The starting design is a 72-residue helical minibinder aimed at a bacterial acetyltransferase of the GCN5 family.

Target sequence: MVSALTIRPATDHDGDAIGNLIKAVFSDYPGCVFDRHGEFPERDAIASSFAADHGHIWVVEDAQSRILGCLGVTYSPAIGKAELHKVYLDRATRGQGIAQRMLTTALNWLGQTHVDCTDIVLWTDIRFEAGHRFYEKCGFTRTGETRDLDDLSVSSEYRFAANPADIRARIRQS

Starting binder sequence: MFKGRMRRRYRRLFEALEEIIEERRLPAPIPFEELLALGDDPRFAEFSPGELYVLMVLYNREFEEERRRREQ

Modelled complex:
Amino acid sequence: MVSALTIRPATDHDGDAIGNLIKAVFSDYPGCVFDRHGEFPERDAIASSFAADHGHIWVVEDAQSRILGCLGVTYSPAIGKAELHKVYLDRATRGQGIAQRMLTTALNWLGQTHVDCTDIVLWTDIRFEAGHRFYEKCGFTRTGETRDLDDLSVSSEYRFAANPADIRARIRQS
Amino acid sequence: MFKGRMRRRYRRLFEALEEIIEERRLPAPIPFEELLALGDDPRFAEFSPGELYVLMVLYNREFEEERRRREQ
Repeated sequence: MVSALTIRPATDHDGDAIGNLIKAVFSDYPGCVFDRHGEFPERDAIASSFAADHGHIWVVEDAQSRILGCLGVTYSPAIGKAELHKVYLDRATRGQGIAQRMLTTALNWLGQTHVDCTDIVLWTDIRFEAGHRFYEKCGFTRTGETRDLDDLSVSSEYRFAANPADIRARIRQS
Repeated sequence: MFKGRMRRRYRRLFEALEEIIEERRLPAPIPFEELLALGDDPRFAEFSPGELYVLMVLYNREFEEERRRREQ
């Protein structure tokens, strides 16, 4: 039978496993290097730091409790906008709709927790082309903004934005 | 969250934190409520509460490690 994948809230104890996930995902992209010490300072406070930003983070685990995905969201009450962070999925999860399930989970949480939220944004590496297609399929659009990161991967990122209600409606129709 | 220039941002954060600890005679380890109040200081204006929380976890961990070294 197909192995079951479970989506659950992350805890602060998941930090090392999330780090391992990020390293595995980056290994699929030439030129991407994960500097765990310089790029993942929130490791030991992964869930608590999201909570402090009015947010939440989930993980995907298999039947052996291996972490094969994560997705987090933060919210700014001052401007009424949410932001996706830490959207990573192990290649083994592809073809199972897990990215859409994770996003649906986060959007439902957002709609229940921050009822006044009208915008959700994200930044994603210009090299993550499958991710770009996923976000566009879900109803995100590119804002036209880019940014450069001071990291070992020499990363540049595109900004995507959407109305959460439009994303939820689009996912239901697909 | 923490993207891009994390090493430089952390150096600036630690330097600013050390200044404030000295200025205000803050306790060590710094209580979480004191950390949240730091967000009002202009030296921390560019950082979210989640980023400040991470800074405090790292700072208090450094303090605890230094205390252990002194006791050995």

The binder rests on the target through its first and third helices. In the first, R7 and R8 form salt bridges with the target's D35 and D150, and Y10 lies against the target's P41. Around the start of the third, the binder's S48 and the backbone of G50 hydrogen-bond to the target's D53, while P49 rests on the target's A52. Further along, the binder's Y53 covers the target's A45 and S48, and V54 meets the target's P41 and E42. The binder's R61 pairs with the target's D44 but also sits near the similarly charged R43.

All structures and binding changes here are computed from modelled interfaces, not measured. Each mutant is made from the best binder so far, called the template, and compared with it.

## Mutant 1

What follows from changing M to K at position 1, Y to Q at position 53 and V to M at position 57?

The mutant is predicted to weaken binding, and the starting design remains the template. It has no reliable modelled placement, so only the old contacts offer clues. M1 and V57 merely graze the target's H85 and A45, whereas Y53 lays a broad ring over the target's A45 and S48. Glutamine may cover those small residues less well, although any of the mutations could contribute.

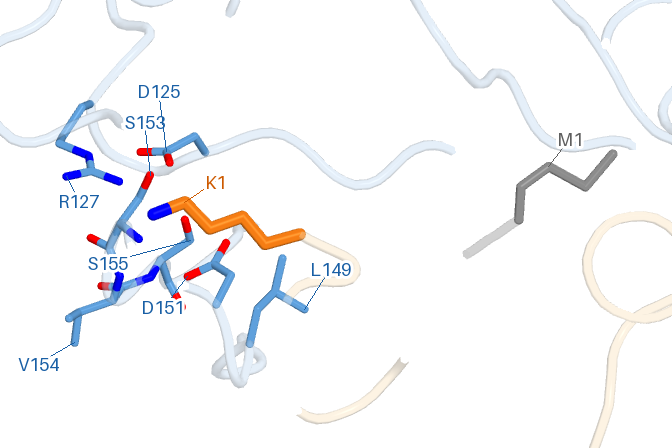
M to K at position 1, overlaid on the template's pose near the target's D125, R127 and D151, with the old side chain gray, the new one orange and target residues blue. Throughout, dashed lines are the polar contacts of just the one model drawn; the text counts only contacts that most of the models share.

## Mutant 2

How does the binder respond to M to N at position 6 together with R to K at position 61?

Computed binding goes up, and both mutations enter the template. Position 6, in the first helix, trades a faint contact with the target's P41 for one with G38. Lysine at 61 keeps the positive charge, so both the salt bridge to the target's D44 and the closeness to R43 persist. Such small differences do not explain the gain.

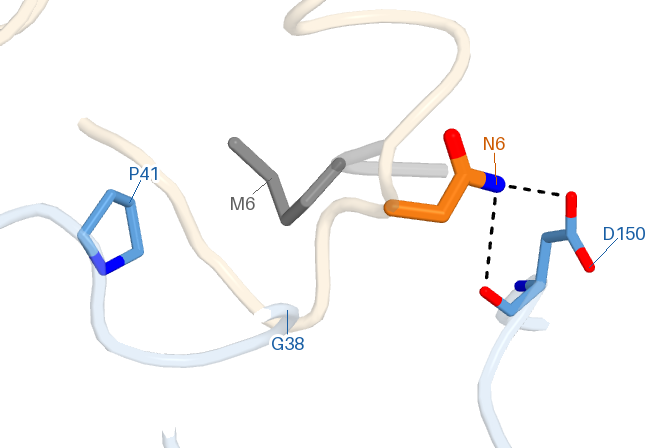
M to N at position 6, with the target's G38, P41 and D150.

## Mutant 3

What is the effect of M to S at position 1, R to N at position 8 and G to N at position 50?

The predicted effect is strongly negative, and the model finds no dependable way to seat the mutant. In the template, M1 lies against the target's H85, R8 pairs with D150, and the G50 backbone bonds to D53. Serine offers less packing surface and asparagine has no charge. At position 50, any side chain may crowd the close approach that glycine allows. The blame cannot be divided here.

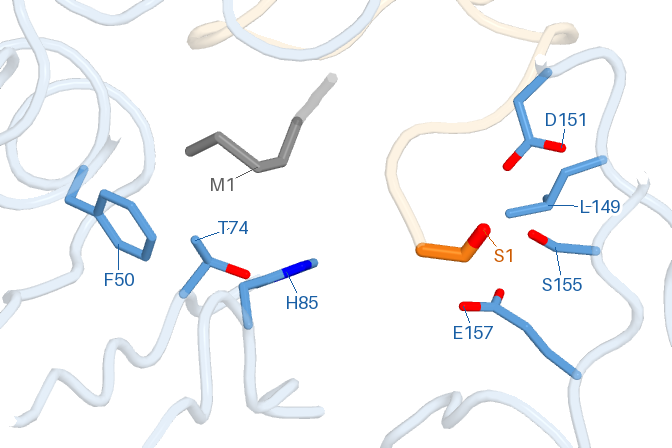
M to S at position 1, overlaid on the template's pose near the target's H85, L149 and E157.

## Mutant 4

What happens with F to L at position 2 and S to Y at position 48?

This pair is expected to hurt considerably, and its placement is uncertain. F2 only brushes the target's E39, E42 and K86, but the binder's S48, in the loop before the third helix, hydrogen-bonds to the target's D53. Tyrosine carries its hydroxyl much farther from the backbone, so it probably cannot reproduce that short-range bond.

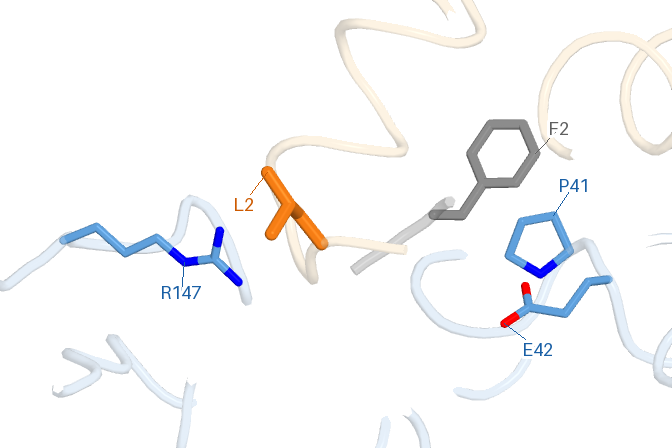
F to L at position 2, overlaid on the template's pose near the target's P41, E42 and R147.

## Mutant 5

Where do M to T at position 1, R to I at position 5 and Y to N at position 53 leave the design?

It is expected to be a weaker binder, so the template stays. The binder shifts, and I5 settles against the target's R147 and L149, where R5 had only skimmed G38. The binder's K3 gains contact with the target's F26 but approaches the positive R127. T1 retains just a light touch on the target's H85 and K86, and N53 replaces ring packing with a hydrogen bond to the target's S48. The new contacts apparently fail to repay the lost ones.

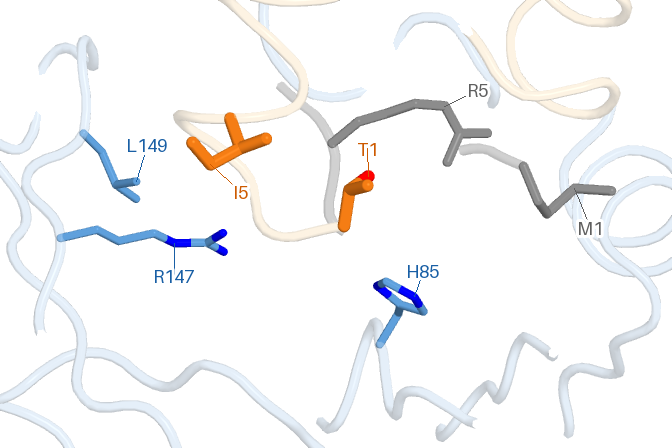
M to T at position 1 and R to I at position 5, with the old binder overlaid on the new pose beside the target's H85, R147 and L149.

## Mutant 6

What if M to N at position 1 is combined with S to Y at position 48?

Computed binding goes down sharply, with no trustworthy pose. Asparagine removes the greasy side chain that lay against the target's H85, and tyrosine again replaces the serine bonded to the target's D53. Because mutant 4 has the same tyrosine with a different partner mutation, position 48 is the likelier cause.

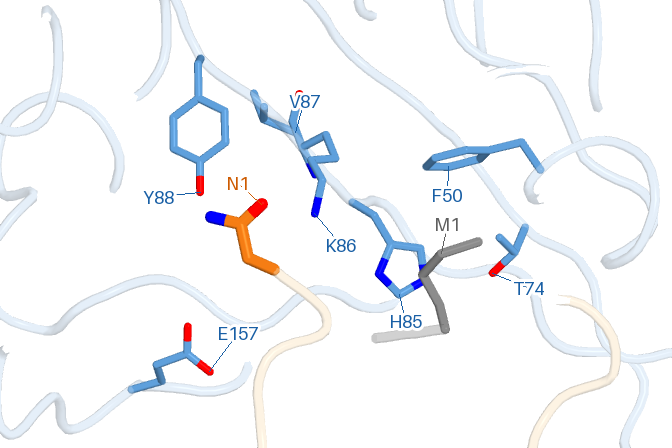
M to N at position 1, overlaid on the template's pose near the target's H85, K86 and Y88.

## Mutant 7

How do F to Y at position 32, S to W at position 48 and G to L at position 50 fare?

Together they are predicted to weaken binding greatly, and the mutant cannot be placed with confidence. F32, in the second helix, makes only glancing contact with the target's A52. The other mutations put bulky side chains at both positions that bond to the target's D53, where there is plausibly too little room for them.

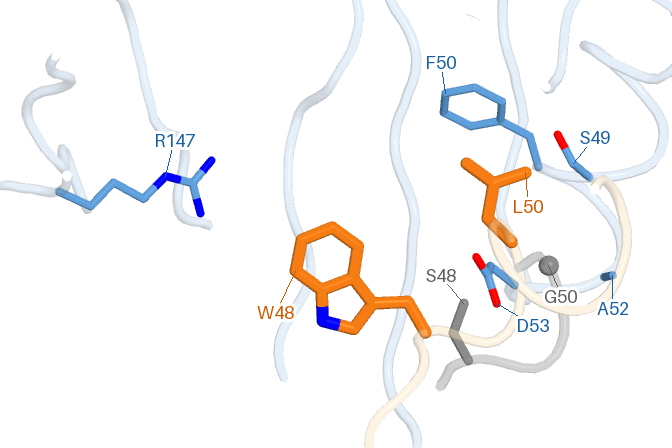
S to W at position 48 and G to L at position 50, overlaid on the template's pose near the target's S49, A52 and D53.

## Mutant 8

What comes of F to L at position 2, N to L at position 6 and L to V at position 55?

The predicted effect is strongly positive, and this mutant becomes the template. The contacts do not show why. L2 gives up the phenylalanine's faint contacts, L6 grazes the target's G38 as asparagine did, and position 55 has no lasting contact before or after. Leucine favors helices more than asparagine does, so a steadier first helix is one possibility. Since L2 also appears in mutant 4, the tyrosine looks still more suspect there.

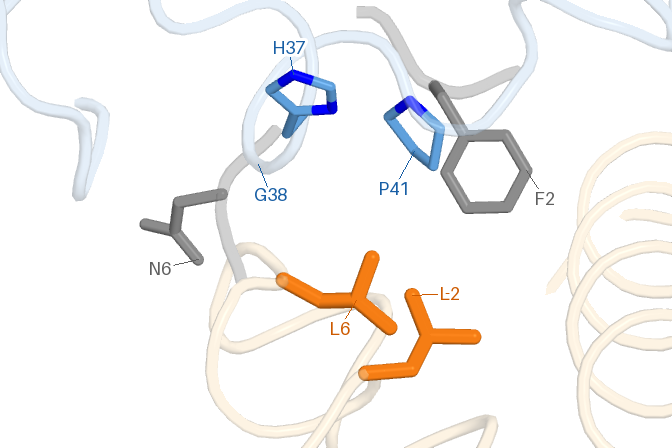
N to L at position 6 and F to L at position 2, with the old binder overlaid on the new pose beside the target's H37, G38 and P41.

## Mutant 9

In the third helix, what do E to K at position 51 and Y to W at position 53 do?

They are expected to hurt a great deal, and neither is kept. Position 51 stays at the fringe of the target's D53, and lysine forms no salt bridge with it. W53 hydrogen-bonds to the target's S48 and lies against S48 and S49, but leaves A45. The larger ring may fit this patch poorly, or the charge reversal may unsettle the binder's helix.

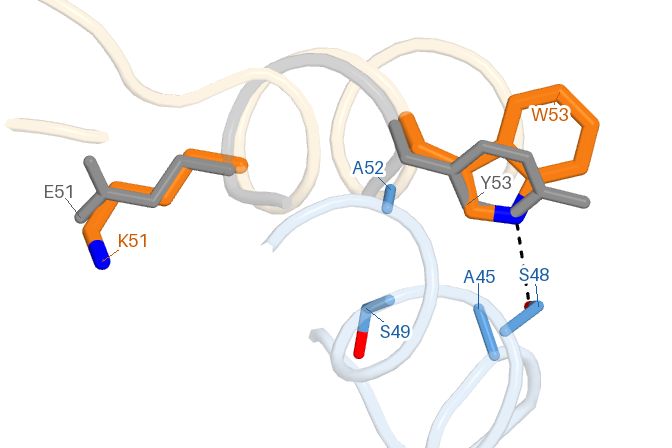
Y to W at position 53 and E to K at position 51, with the target's A45, S48, S49 and A52.

## Mutant 10

What results from K to A at position 3, G to S at position 50 and V to F at position 54?

The mutant is expected to be a far weaker binder, and no convincing pose emerges. K3 has no lasting target contact in this template, which points toward the other mutations. Even serine may crowd the backbone bond from position 50 to the target's D53, and phenylalanine may overfill the space where V54 meets the target's P41 and E42.

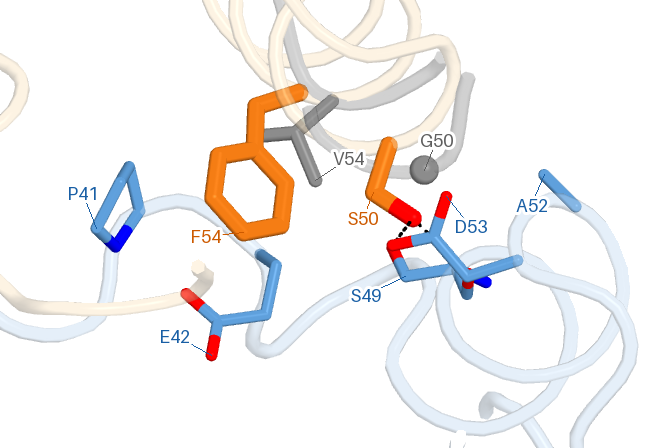
G to S at position 50 and V to F at position 54, with the target's P41, E42, A52 and D53.

## Mutant 11

Which way does binding move with R to W at position 5 and E to D at position 51?

Computed binding goes down, leaving the template as it is. Whereas R5 only brushes the target's H37, W5 lies against H37 and P41 and makes a backbone hydrogen bond with G38. The shorter D51 loses a faint contact with the target's D53. The added contacts do not account for the decline, though aspartate's poorer fit to helices might.

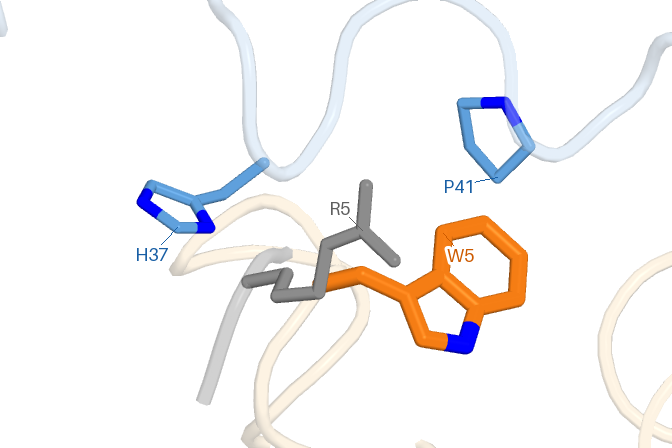
R to W at position 5, with the target's H37 and P41.

## Mutant 12

What is the result of I to V at position 21, P to E at position 31 and F to W at position 63?

The combination is predicted to strengthen binding, and all three mutations join the template. None of these positions, in the first helix, a loop and the third helix respectively, holds a lasting target contact before or after. The binder does shift, so the benefit is presumably indirect. In the new template, M1 rests on the target's Y88 and F128, K3 on F26, and R7 on G38, E39 and L152.

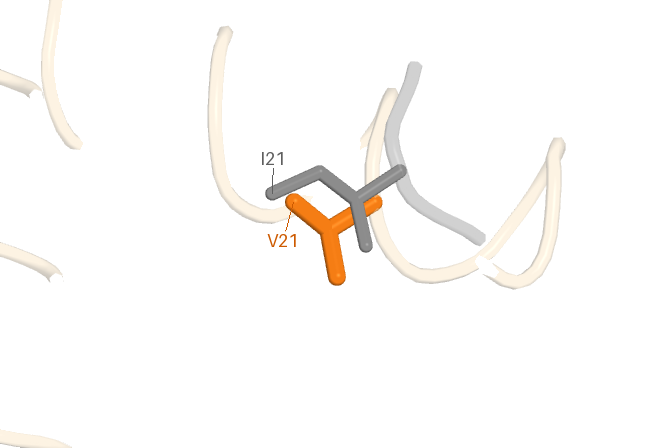
I to V at position 21, with no target residue near enough to be drawn.

## Mutant 13

How does the design do with L to Q at position 2, G to N at position 50 and Y to F at position 53?

Computed binding falls steeply, and the pose becomes unreliable. L2 only skims the target's H85, R147 and E157, and phenylalanine preserves the ring that covers the target's A45 and S48. Suspicion falls mainly on position 50 beside the target's D53, since every mutant that replaces this glycine loses a dependable pose.

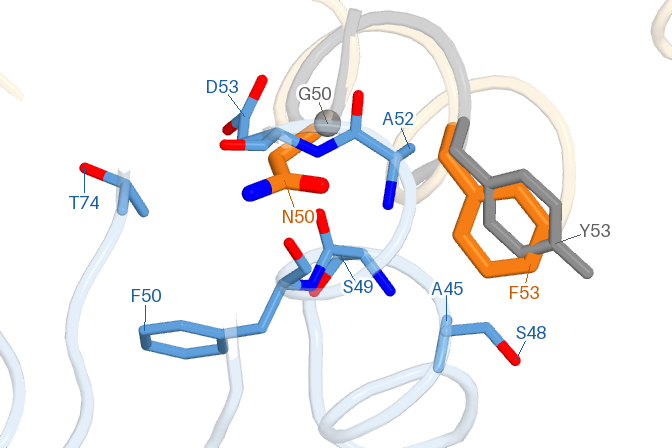
Y to F at position 53 and G to N at position 50, overlaid on the template's pose near the target's A45, S48 and D53.

## Mutant 14

What about L to F at position 2, K to A at position 3 and Y to F at position 53?

The predicted effect is negative, and the template is retained. F53 covers the target's A45 and S48 as tyrosine does, so the hydroxyl is not needed for that contact. The visible losses are in the first helix: F2 has no lasting contact, A3 no longer reaches the target's F26, and R7 comes away from the target's E39. That loosening may explain the drop.

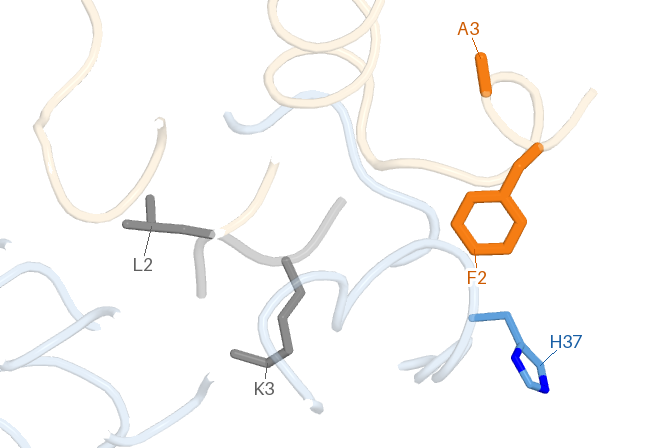
K to A at position 3 and L to F at position 2, with the old binder overlaid on the new pose beside the target's H37.

## Mutant 15

What follows from M to I at position 1, R to N at position 7 and R to N at position 8?

Predicted binding is essentially unchanged, and the template stays. The binder shifts, I1 leaves the target's Y88 and F128, and N7 only grazes E39 and P41. N8 remains against the target's D150, with a hydrogen bond replacing the salt bridge. These contacts therefore seem negotiable, which also points toward position 50 as the trouble in mutant 3.

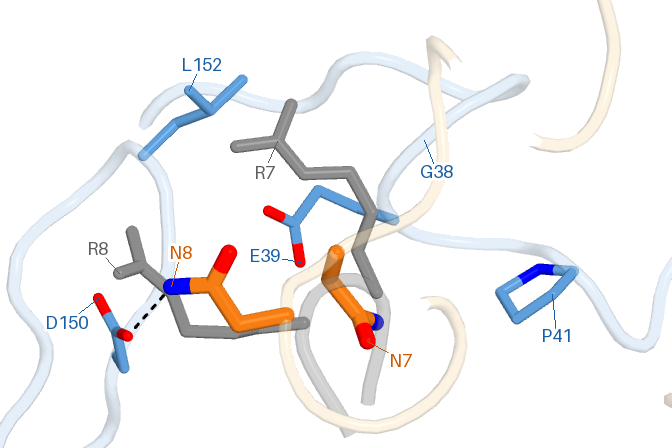
R to N at positions 7 and 8, with the target's G38, E39, P41, D150 and L152.

## Mutant 16

What do L to F at position 2, E to P at position 31 and L to F at position 35 bring about?

They are predicted to weaken binding severely and are not kept. The binder shifts, position 2 exchanges its light contacts with the target's H85, R147 and E157 for one with H37, and F32 lifts off the target's A52. Positions 31 and 35 have no lasting target contact, but both flank F32 and may affect how the second helix presents it.

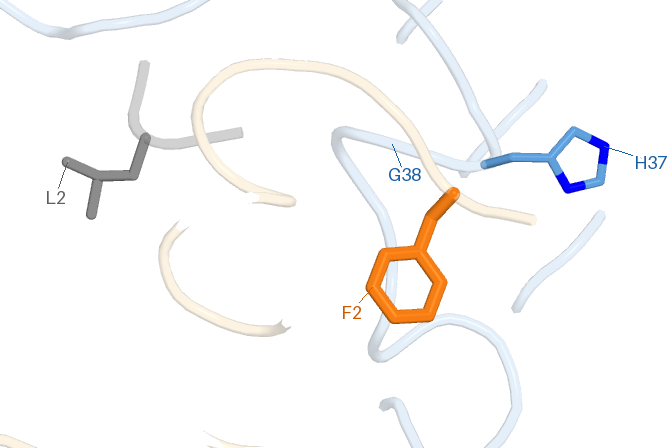
L to F at position 2, with the old binder overlaid on the new pose beside the target's H37 and G38.

## What the target wants

The best design is mutant 12, which has a confidently modelled interface and is predicted to bind far more strongly than the start. It carries F to L at position 2, M to L at 6, I to V at 21, P to E at 31, L to V at 55, R to K at 61 and F to W at 63.

Final binder sequence: MLKGRLRRRYRRLFEALEEIVEERRLPAPIEFEELLALGDDPRFAEFSPGELYVVMVLYNKEWEEERRRREQ

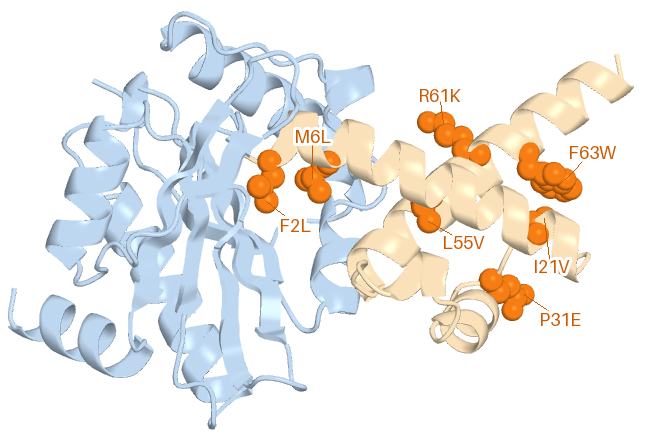
The final complex, with the target pale blue, the binder pale orange and side chains that differ from the start as orange spheres.

The predictions favor preserving the region around the start of the binder's third helix, although no mutation is tested alone. That means a small hydrogen-bonding serine at 48 and glycine at 50 against the target's D53, tyrosine at 53 over the target's A45 and S48, and a compact valine at 54 against the target's P41 and E42. A positive side chain at 61 pairs with the target's D44. The binder's F32 and P49 supply nonpolar surface for the target's A52, as Y10 does for P41, though P49 and Y10 are never varied.

Toward the N-terminus, the predictions lean to leucine at 2 and 6 and a long lysine at 3 that reaches the target's F26. Positions 1, 7 and 8 appear more tolerant, and the target's D150 accepts either a charged or a neutral polar partner.

The predictions argue against bulk at binder positions 48 and 54, any side chain at 50, and small polar residues or tryptophan at 53. They also caution against judging by contacts alone: added packing at position 5 accompanies weaker predicted binding, while the predicted gains come from mutations mostly at the edge of the interface or away from it.